# Minibinder replacements against a DUF2846 domain-containing protein

The target is a DUF2846 domain-containing protein from Flavobacteriaceae.

Target sequence: MKNILVLLVILAQSTLAFAQPPLETSTVYFTRANALGALINFTYFDGEEAIGKFNGLGYFVYECEPGKHLFWARSENKSFVEAELQPGGTYLIDVVPKMGGLKASVRLIPVDVSDYKMKKIQKLVTKQEARTFSEEELAEIQTDMAEVIARGMENYEKMQEKGKDVKQLSPEMTISEDDLVFVKKSKK

Starting binder sequence: SKEELRALKSYVFTQFDKTNEAIEEIVRNAKSSIGLDLADFLEEQLGKTMSAVELLFEELEKQ

Structure prediction before any mutation:
């Protein structure tokens, strides 16, 4: 009798533990689907953290905690996206170069399934493997760009104080595996 | 003058940006892979041309 009750309680608690949703990360694709300015590296950040750097056509996949993030990229300029990510969600930020200046500038553009850019992104992701960055590479960027990171965060705070518009990556802008069409092995 | 060279560079690179916007319109209206392949080709040629022009301006700016 007592052993059956204890076993039922343990089973019930074990079932409750299995029923709890796993802590899921969020996934963000940063896609450079345009060859304009292909020789110029752009550097990518999540808040104060360096998350990537590369030039040319390609993409990388960033896994992070769900919730609020500030994604930004730097070249001659800085471009910011405020994001709110769902647990287990997958999101796209297209990286658009602009060259009307001394050197390439960068714009980060949130993309949803209705965006015309989806076709080019699907093609890019199908044709290439995701870029990866070692912990050593990211640590070097973090160290080398410490002043850039501080100024970038300061620039962002000034934009907020002045009420300037910042592009939004909304939680509803999540995409599915079907939306990326046959992207089965990009990093795994 | 250096200011005139900078203005010319800005104008030329703005034309590259406008050309790229035209190519983006091809992507926007593409209904098949043929249109996407055309846009890829044009973007590749534009990128190569722009890279060459960028190097030329860098050399001119050195004096």
């Amino acid at each position: 009798m007592k052993n059956i009750l204890v076993l039922l309680v343990i089973l019930a608690q074990s079932t409750l533990a299995f029923a709890q949703p796993p802590l899921e990360t969020s996934t963000v694709y940063f896609t450079r689907a345009n060859a304009l300015g292909a020789l110029i590296n752009f550097t990518y950040f999540d808040g104060e953290e360096a998350i990537g750097k590369f030039n040319g056509l390609g993409y990388f996949v960033y896994e992070c905690e769900p919730g609020k993030h500030l994604f930004w990229a730097r070249s001659e300029n800085k471009s910011f996206v405020e994001a709110e990510l769902q647990p287990g969600g997958t999101y796209l930020i297209d990286v658009v170069p602009k060259m009307g200046g001394l050197k390439a500038s960068v714009r980060l553009i949130p993309v949803d399934v209705s965006d015309y850019k989806m076709k080019k992104i699907q093609k890019l992701v199908t044709k290439q493997e995701a870029r990866t960055f070692s912990e050593e590479e990211l640590a070097e960027i973090q160290t080398d760009m410490a002043e850039v990171i501080a100024r970038g965060m300061e620039n962002y705070e000034k934009m907020q104080e002045k009420g300037k518009d910042v592009k939004q990556l909304s939680p509803e802008m999540t995409i599915s595996e079907d939306d990326l069409v046959f992207v089965k092995k990009s990093k795994k | 003058s250096k200011e005139e060279l900078r203005a010319l560079k800005s104008y030329v690179f703005t034309q590259f940006d406008k050309t790229n916007e035209a190519i983006e319109e091809i992507v926007r209206n593409a209904k098949s892979s043929i249109g996407l392949d055309l846009a890829d080709f044009l973007e590749e040629q534009l990128g190569k041309t722009m890279s060459a022009v960028e190097l030329l301006f860098e050399e001119l700016e050195k004096q």

Every structure and binding change described here is a computed prediction, not a measurement.

## Trial 1: p.Glu43Trp

With the starting design as the reference, what does p.Glu43Trp do in the binder's second helix?

Predicted binding is weaker. Glu43 forms a salt bridge with target Lys120, which a bulky, uncharged tryptophan cannot keep. The variant cannot be placed reliably on the target, so its contacts are unknown, and the reference stays.

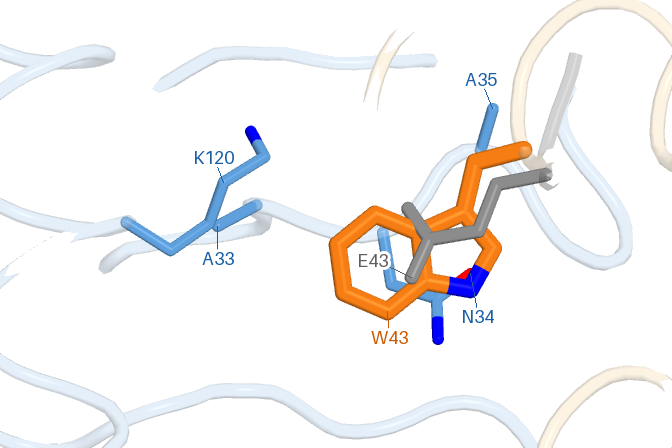
Binder p.Glu43Trp near target Asn34, Ala35 and Lys120, with the old side chain gray, the new one orange and target residues blue. Dashes in these pictures mark polar contacts in a single prediction; the text counts only contacts that most of the models share.

## Trial 2: p.Met50Ile

Does p.Met50Ile, further along that helix, make a difference?

The modelled interaction is about the same. Methionine lies against target Leu36, Gly37 and Met99, while the shorter, branched isoleucine reaches only Leu36. A new contact between binder Ser10 and target Gly101 may offset the loss. The reference keeps Met50.

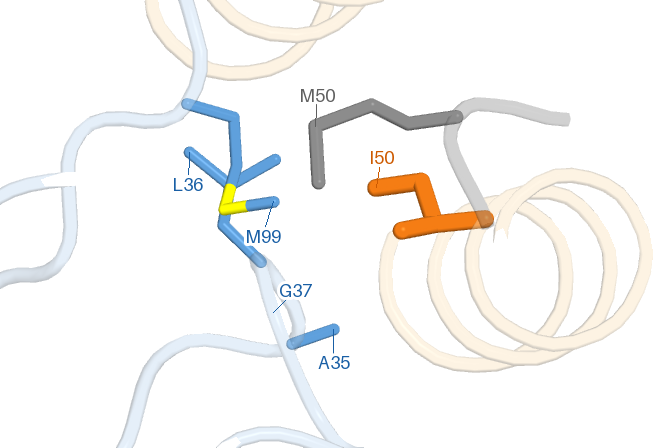
Binder p.Met50Ile beside target Leu36, Gly37 and Met99.

## Trial 3: p.Glu43Asn

What happens when p.Glu43Asn trades an acid for a shorter, neutral amide?

Predicted binding is far stronger. Position 43 gives up its salt bridge to target Lys120, and instead rests against target Asn34, hydrogen bonding to it and to the backbone of Ala35. A compact amide seems well matched to this loop. Binder Glu24 takes over the bridge to Lys120, and binder Asp17 gains one with target Lys98. This variant becomes the reference.

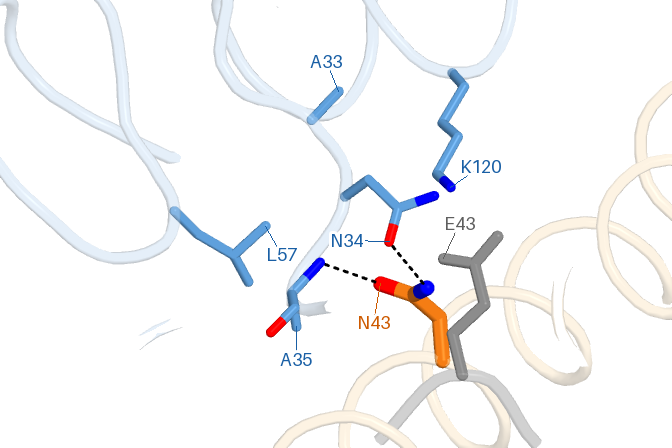
Binder p.Glu43Asn with target Asn34, Ala35 and Lys120.

## Trial 4: p.Ser33Gly

How does p.Ser33Gly fare, early in the second helix?

The variant is predicted to bind far worse and is set aside. Serine touches target Lys184, whereas glycine finds no lasting partner. Binder Asn43 also loses its hydrogen bond to target Asn34. Glycine's flexibility may loosen the helix and so disturb distant contacts.

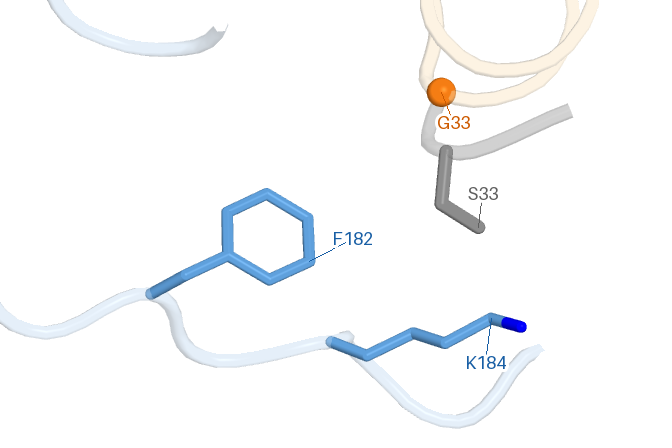
Binder p.Ser33Gly near target Phe182 and Lys184.

## Trial 5: p.Ser33Asp/p.Asn43Glu

What comes of adding two acids with p.Ser33Asp/p.Asn43Glu?

The modelled interaction gets much weaker, so the reference stands. Binder Asp33 hydrogen bonds to the backbone of target Lys185, while Glu43 returns to target Lys120 and abandons the bonds to Asn34 and Ala35. Trial 3 makes position 43 the likelier cause, though this pair does not separate the two.

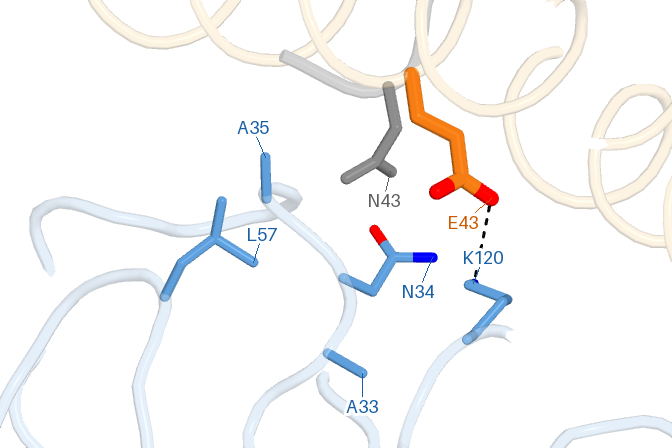
Binder p.Asn43Glu among target Asn34, Ala35 and Lys120.

## Trial 6: p.Asn43Glu/p.Glu54Ser

And if the pair is p.Asn43Glu/p.Glu54Ser, both in the second helix?

By the model, this variant is far less likely to bind. Glu43 again exchanges the loop hydrogen bonds for target Lys120. Binder Glu54 only grazes target Ile40 and Met99, and serine makes no stable contact. The pattern suggests that losing Asn43 is the main cost. Neither replacement is kept.

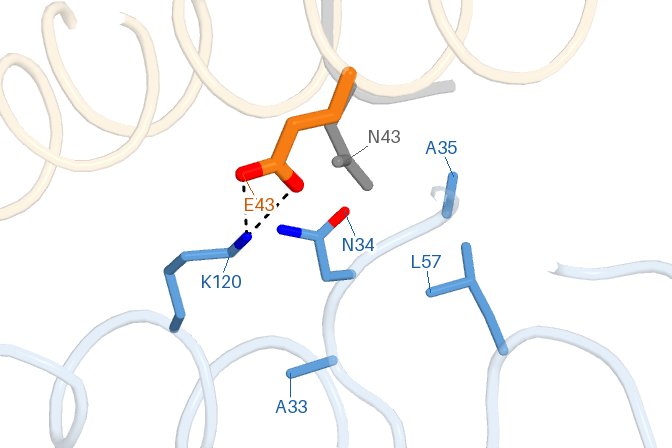
Binder p.Asn43Glu with target Ala33, Asn34, Ala35 and Lys120.

## Trial 7: p.Val27Arg/p.Ser33Asp

What does p.Val27Arg/p.Ser33Asp, one replacement in each helix, do?

It is predicted to bind better and becomes the reference. Like valine, Arg27 lies against target Tyr116 and Lys120, although it brings a positive charge near that lysine. Asp33 swaps serine's contact with target Lys184 for a hydrogen bond to the Lys185 backbone. Target Lys120 now pairs with binder Asp40 instead of Glu24. The new hydrogen bond may help, but neither replacement can be credited alone.

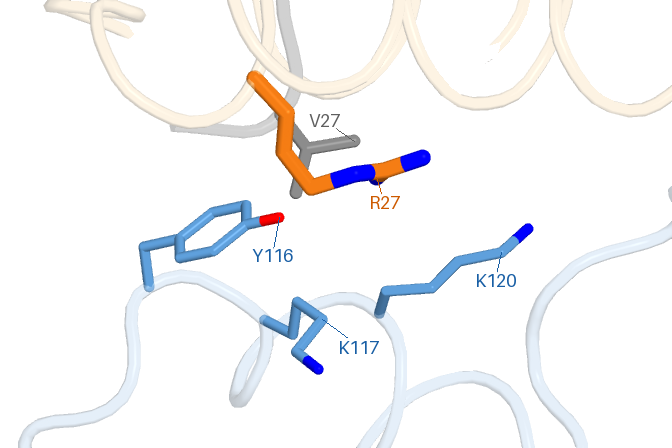
Binder p.Val27Arg beside target Tyr116, Lys117 and Lys120.

## Trial 8: p.Glu54Thr

Does a smaller, neutral side chain from p.Glu54Thr matter?

Predicted binding hardly moves. In the reference, Glu54 now contacts target Leu39 and Ile40, and threonine retains only Leu39. With no salt bridge at this position, the charge seems dispensable. The reference is unchanged.

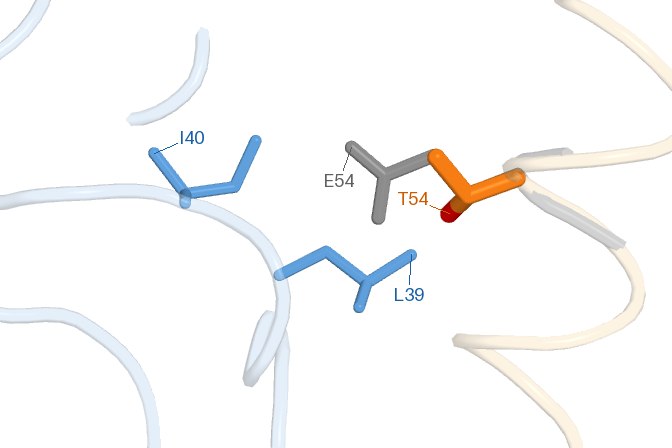
Binder p.Glu54Thr next to target Leu39 and Ile40.

## Trial 9: p.Arg27Met/p.Asp33Tyr

How does removing two charges with p.Arg27Met/p.Asp33Tyr play out?

The modelled interaction gets weaker, and the pair is dropped. Met27 still meets target Tyr116 and Lys120, without the charge repulsion. Tyr33 leans on target Lys184 but lacks the bond to the Lys185 backbone, and binder Asp17 loses its salt bridge to target Lys98. These losses may outweigh the relief, though each replacement's share is unknown.

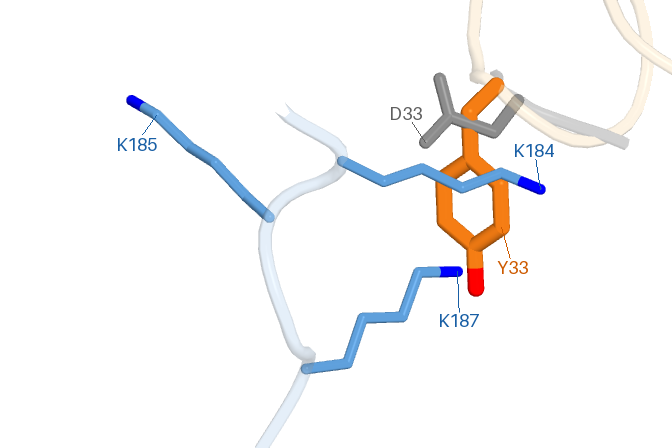
Binder p.Asp33Tyr near target Lys184, Lys185 and Lys187.

## Trial 10: p.Asp17Val

What follows from p.Asp17Val in the first helix?

The variant is predicted to bind worse. Asp17 forms a salt bridge with target Lys98 and hydrogen bonds to the backbone of Met99 and Gly100. Valine still touches Met99 but can make none of these polar links, which probably explains the decline. Asp17 stays.

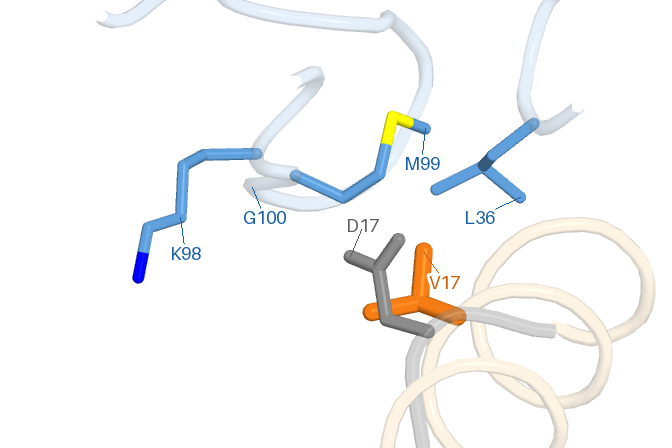
Binder p.Asp17Val with target Lys98, Met99 and Gly100.

## Trial 11: p.Asn20Leu

One helical turn along, what is the effect of p.Asn20Leu?

Binding becomes far less likely, by the model. Asn20 hydrogen bonds to target Asn34 and sits against Leu36. Leucine is similar in size but lacks the amide, suggesting that the hydrogen bond matters, although no dependable arrangement of this complex emerges. The reference keeps Asn20.

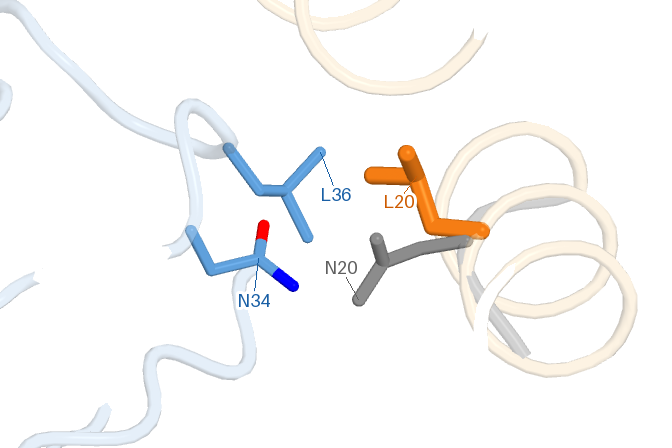
Binder p.Asn20Leu, overlaid on the reference's pose, near target Asn34 and Leu36.

## Trial 12: p.Glu54Tyr

How does an aromatic ring from p.Glu54Tyr compare?

Predicted binding is much the same. Tyrosine contacts target Leu39 and Ile40 just as glutamate does, so the ring appears to add little on this hydrophobic patch. Glu54 remains.

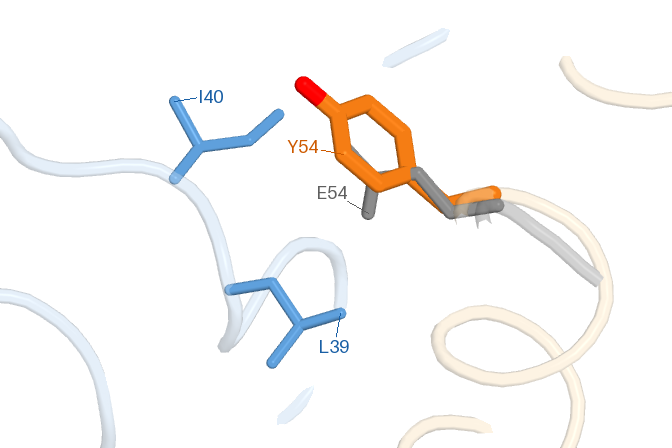
Binder p.Glu54Tyr beside target Leu39 and Ile40.

## Trial 13: p.Met50Asn

What happens when p.Met50Asn makes a hydrophobic position polar?

The modelled interaction gets stronger, making this the reference. Asparagine keeps methionine's contacts with target Leu36 and Met99 and adds a hydrogen bond to the Gly37 backbone. That bond, unavailable to isoleucine's side chain, plausibly explains the gain, which comes even though binder Asp17 loses its salt bridge to target Lys98.

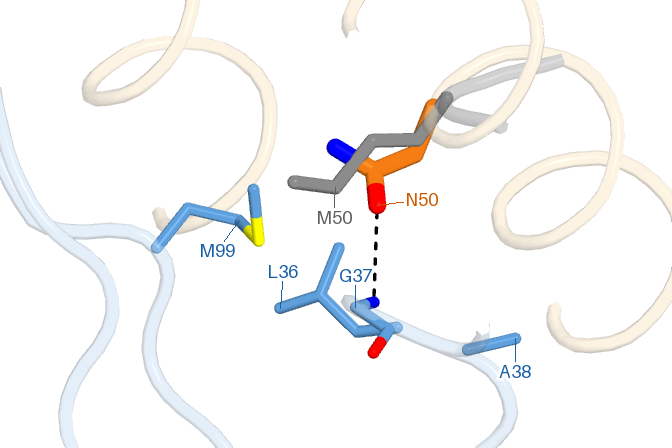
Binder p.Met50Asn among target Leu36, Gly37, Ala38 and Met99.

## Trial 14: p.Asn43Tyr

Where does p.Asn43Tyr leave the design?

Predicted binding is far weaker, and Asn43 is retained. Tyrosine is probably too large to reproduce asparagine's hydrogen bonds to target Asn34 and the Ala35 backbone. As with tryptophan here, the binder's placement is too uncertain to assign new contacts.

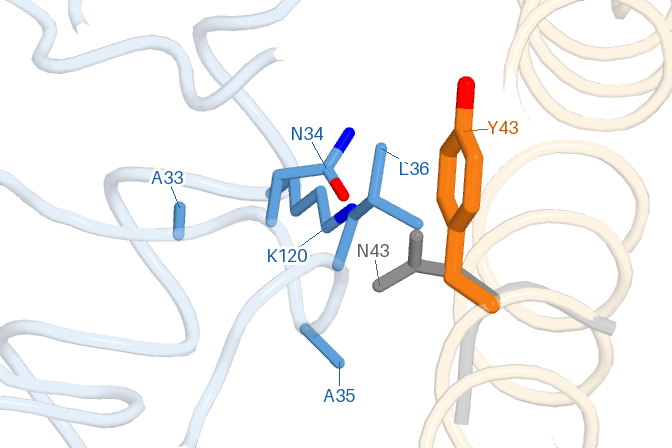
Binder p.Asn43Tyr, overlaid on the reference's pose, near target Asn34, Ala35 and Lys120.

## Trial 15: p.Arg6Ile

Does p.Arg6Ile, early in the first helix, change anything?

The variant is about as likely to bind, by the model. Arg6 rests on target Leu102, which isoleucine only brushes, so this contact seems to contribute little. The replacement is not carried forward.

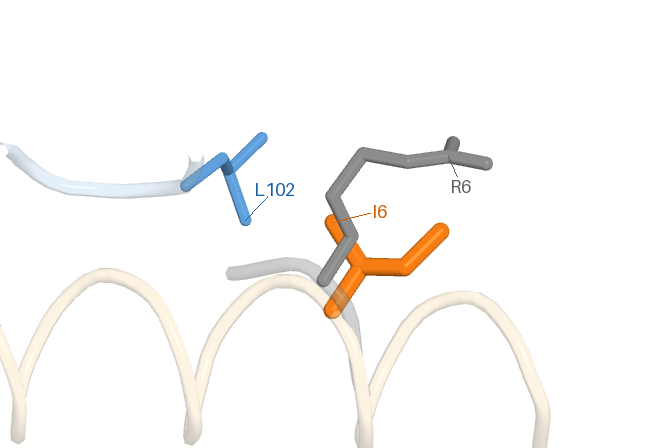
Binder p.Arg6Ile next to target Leu102.

## Trial 16: p.Arg28Lys

What about p.Arg28Lys, at the other end of that helix?

Predicted binding stays about level, and Arg28 remains. Lysine keeps the contact with target Tyr116 but not arginine's hydrogen bond to it. As in the previous trial, binder Asp33 loses its bond to target Lys185, suggesting that neither hydrogen bond is essential.

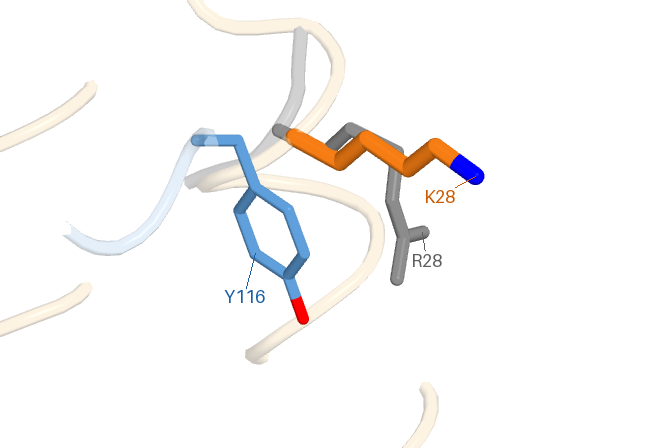
Binder p.Arg28Lys beside target Tyr116.

## Trial 17: p.Lys31Asp

What does reversing a charge in the binder's loop with p.Lys31Asp do?

The modelled interaction is essentially unchanged. Lys31 only skims target Lys185, and aspartate holds no consistent contact, so the position seems peripheral. The reference stands.

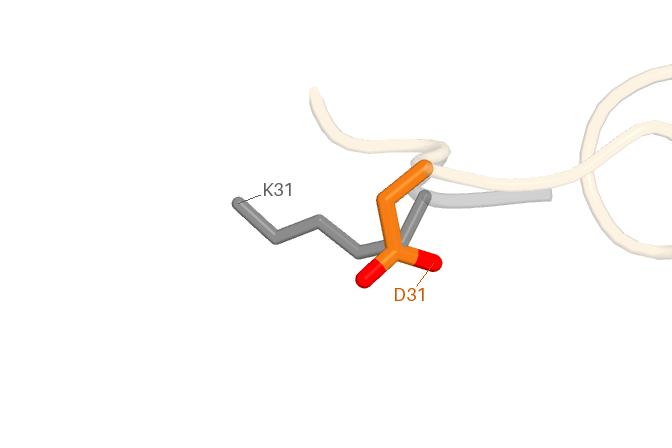
Binder p.Lys31Asp, with no target residue near enough to show.

## Trial 18: p.Glu24Asp/p.Glu54Thr

How does shortening two side chains with p.Glu24Asp/p.Glu54Thr turn out?

The pair is predicted to bind worse and is not kept. Asp24 loses glutamate's hydrogen bond to target Tyr116 and scarcely reaches Asn34, while binder Arg27 and Arg28 stop resting against Tyr116. Thr54 contacts target Leu39 instead of Ile40. Since p.Glu54Thr alone is neutral on an earlier reference, the shorter reach at position 24 is the likelier cause.

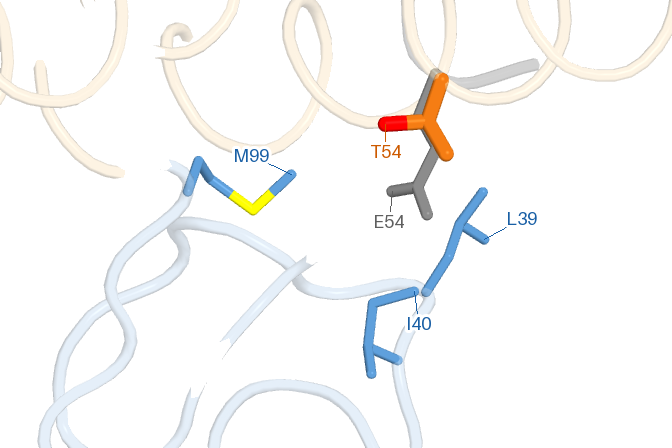
Binder p.Glu54Thr with target Leu39, Ile40 and Met99.

## The design with p.Val27Arg/p.Ser33Asp/p.Glu43Asn/p.Met50Asn

The best design overall comes from trial 13 and is predicted to bind far better than the start, with a confidently modelled interface.

Final binder sequence: SKEELRALKSYVFTQFDKTNEAIEEIRRNAKSDIGLDLADFLNEQLGKTNSAVELLFEELEKQ

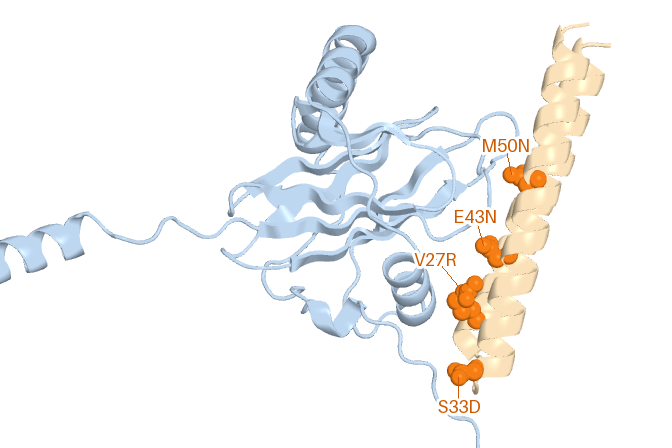
The final complex, target pale blue and binder pale orange, with side chains that differ from the start as orange spheres.

So what does this target want from a binder?

The predictions favor short polar side chains that hydrogen bond to the target's loops. Binder Asn20, Asn43 and Asn50 engage the target stretch from Asn34 to Gly37, and binder Asp17 holds the backbone of target Met99 and Gly100. Around them, binder Phe13, Leu46 and Leu55 supply hydrophobic contacts, while Asp37 and Asp40 pair with target lysines, though these positions go untested.

With less certainty, the predictions favor glutamate at binder position 24, long enough to reach target Tyr116, and Arg27 together with Asp33. Binder positions 6, 28, 31 and 54 tolerate the single replacements tried. The choices to avoid, by the model, are aromatic rings or glutamate at 43, hydrophobic side chains like valine at 17 or leucine at 20, and glycine at 33.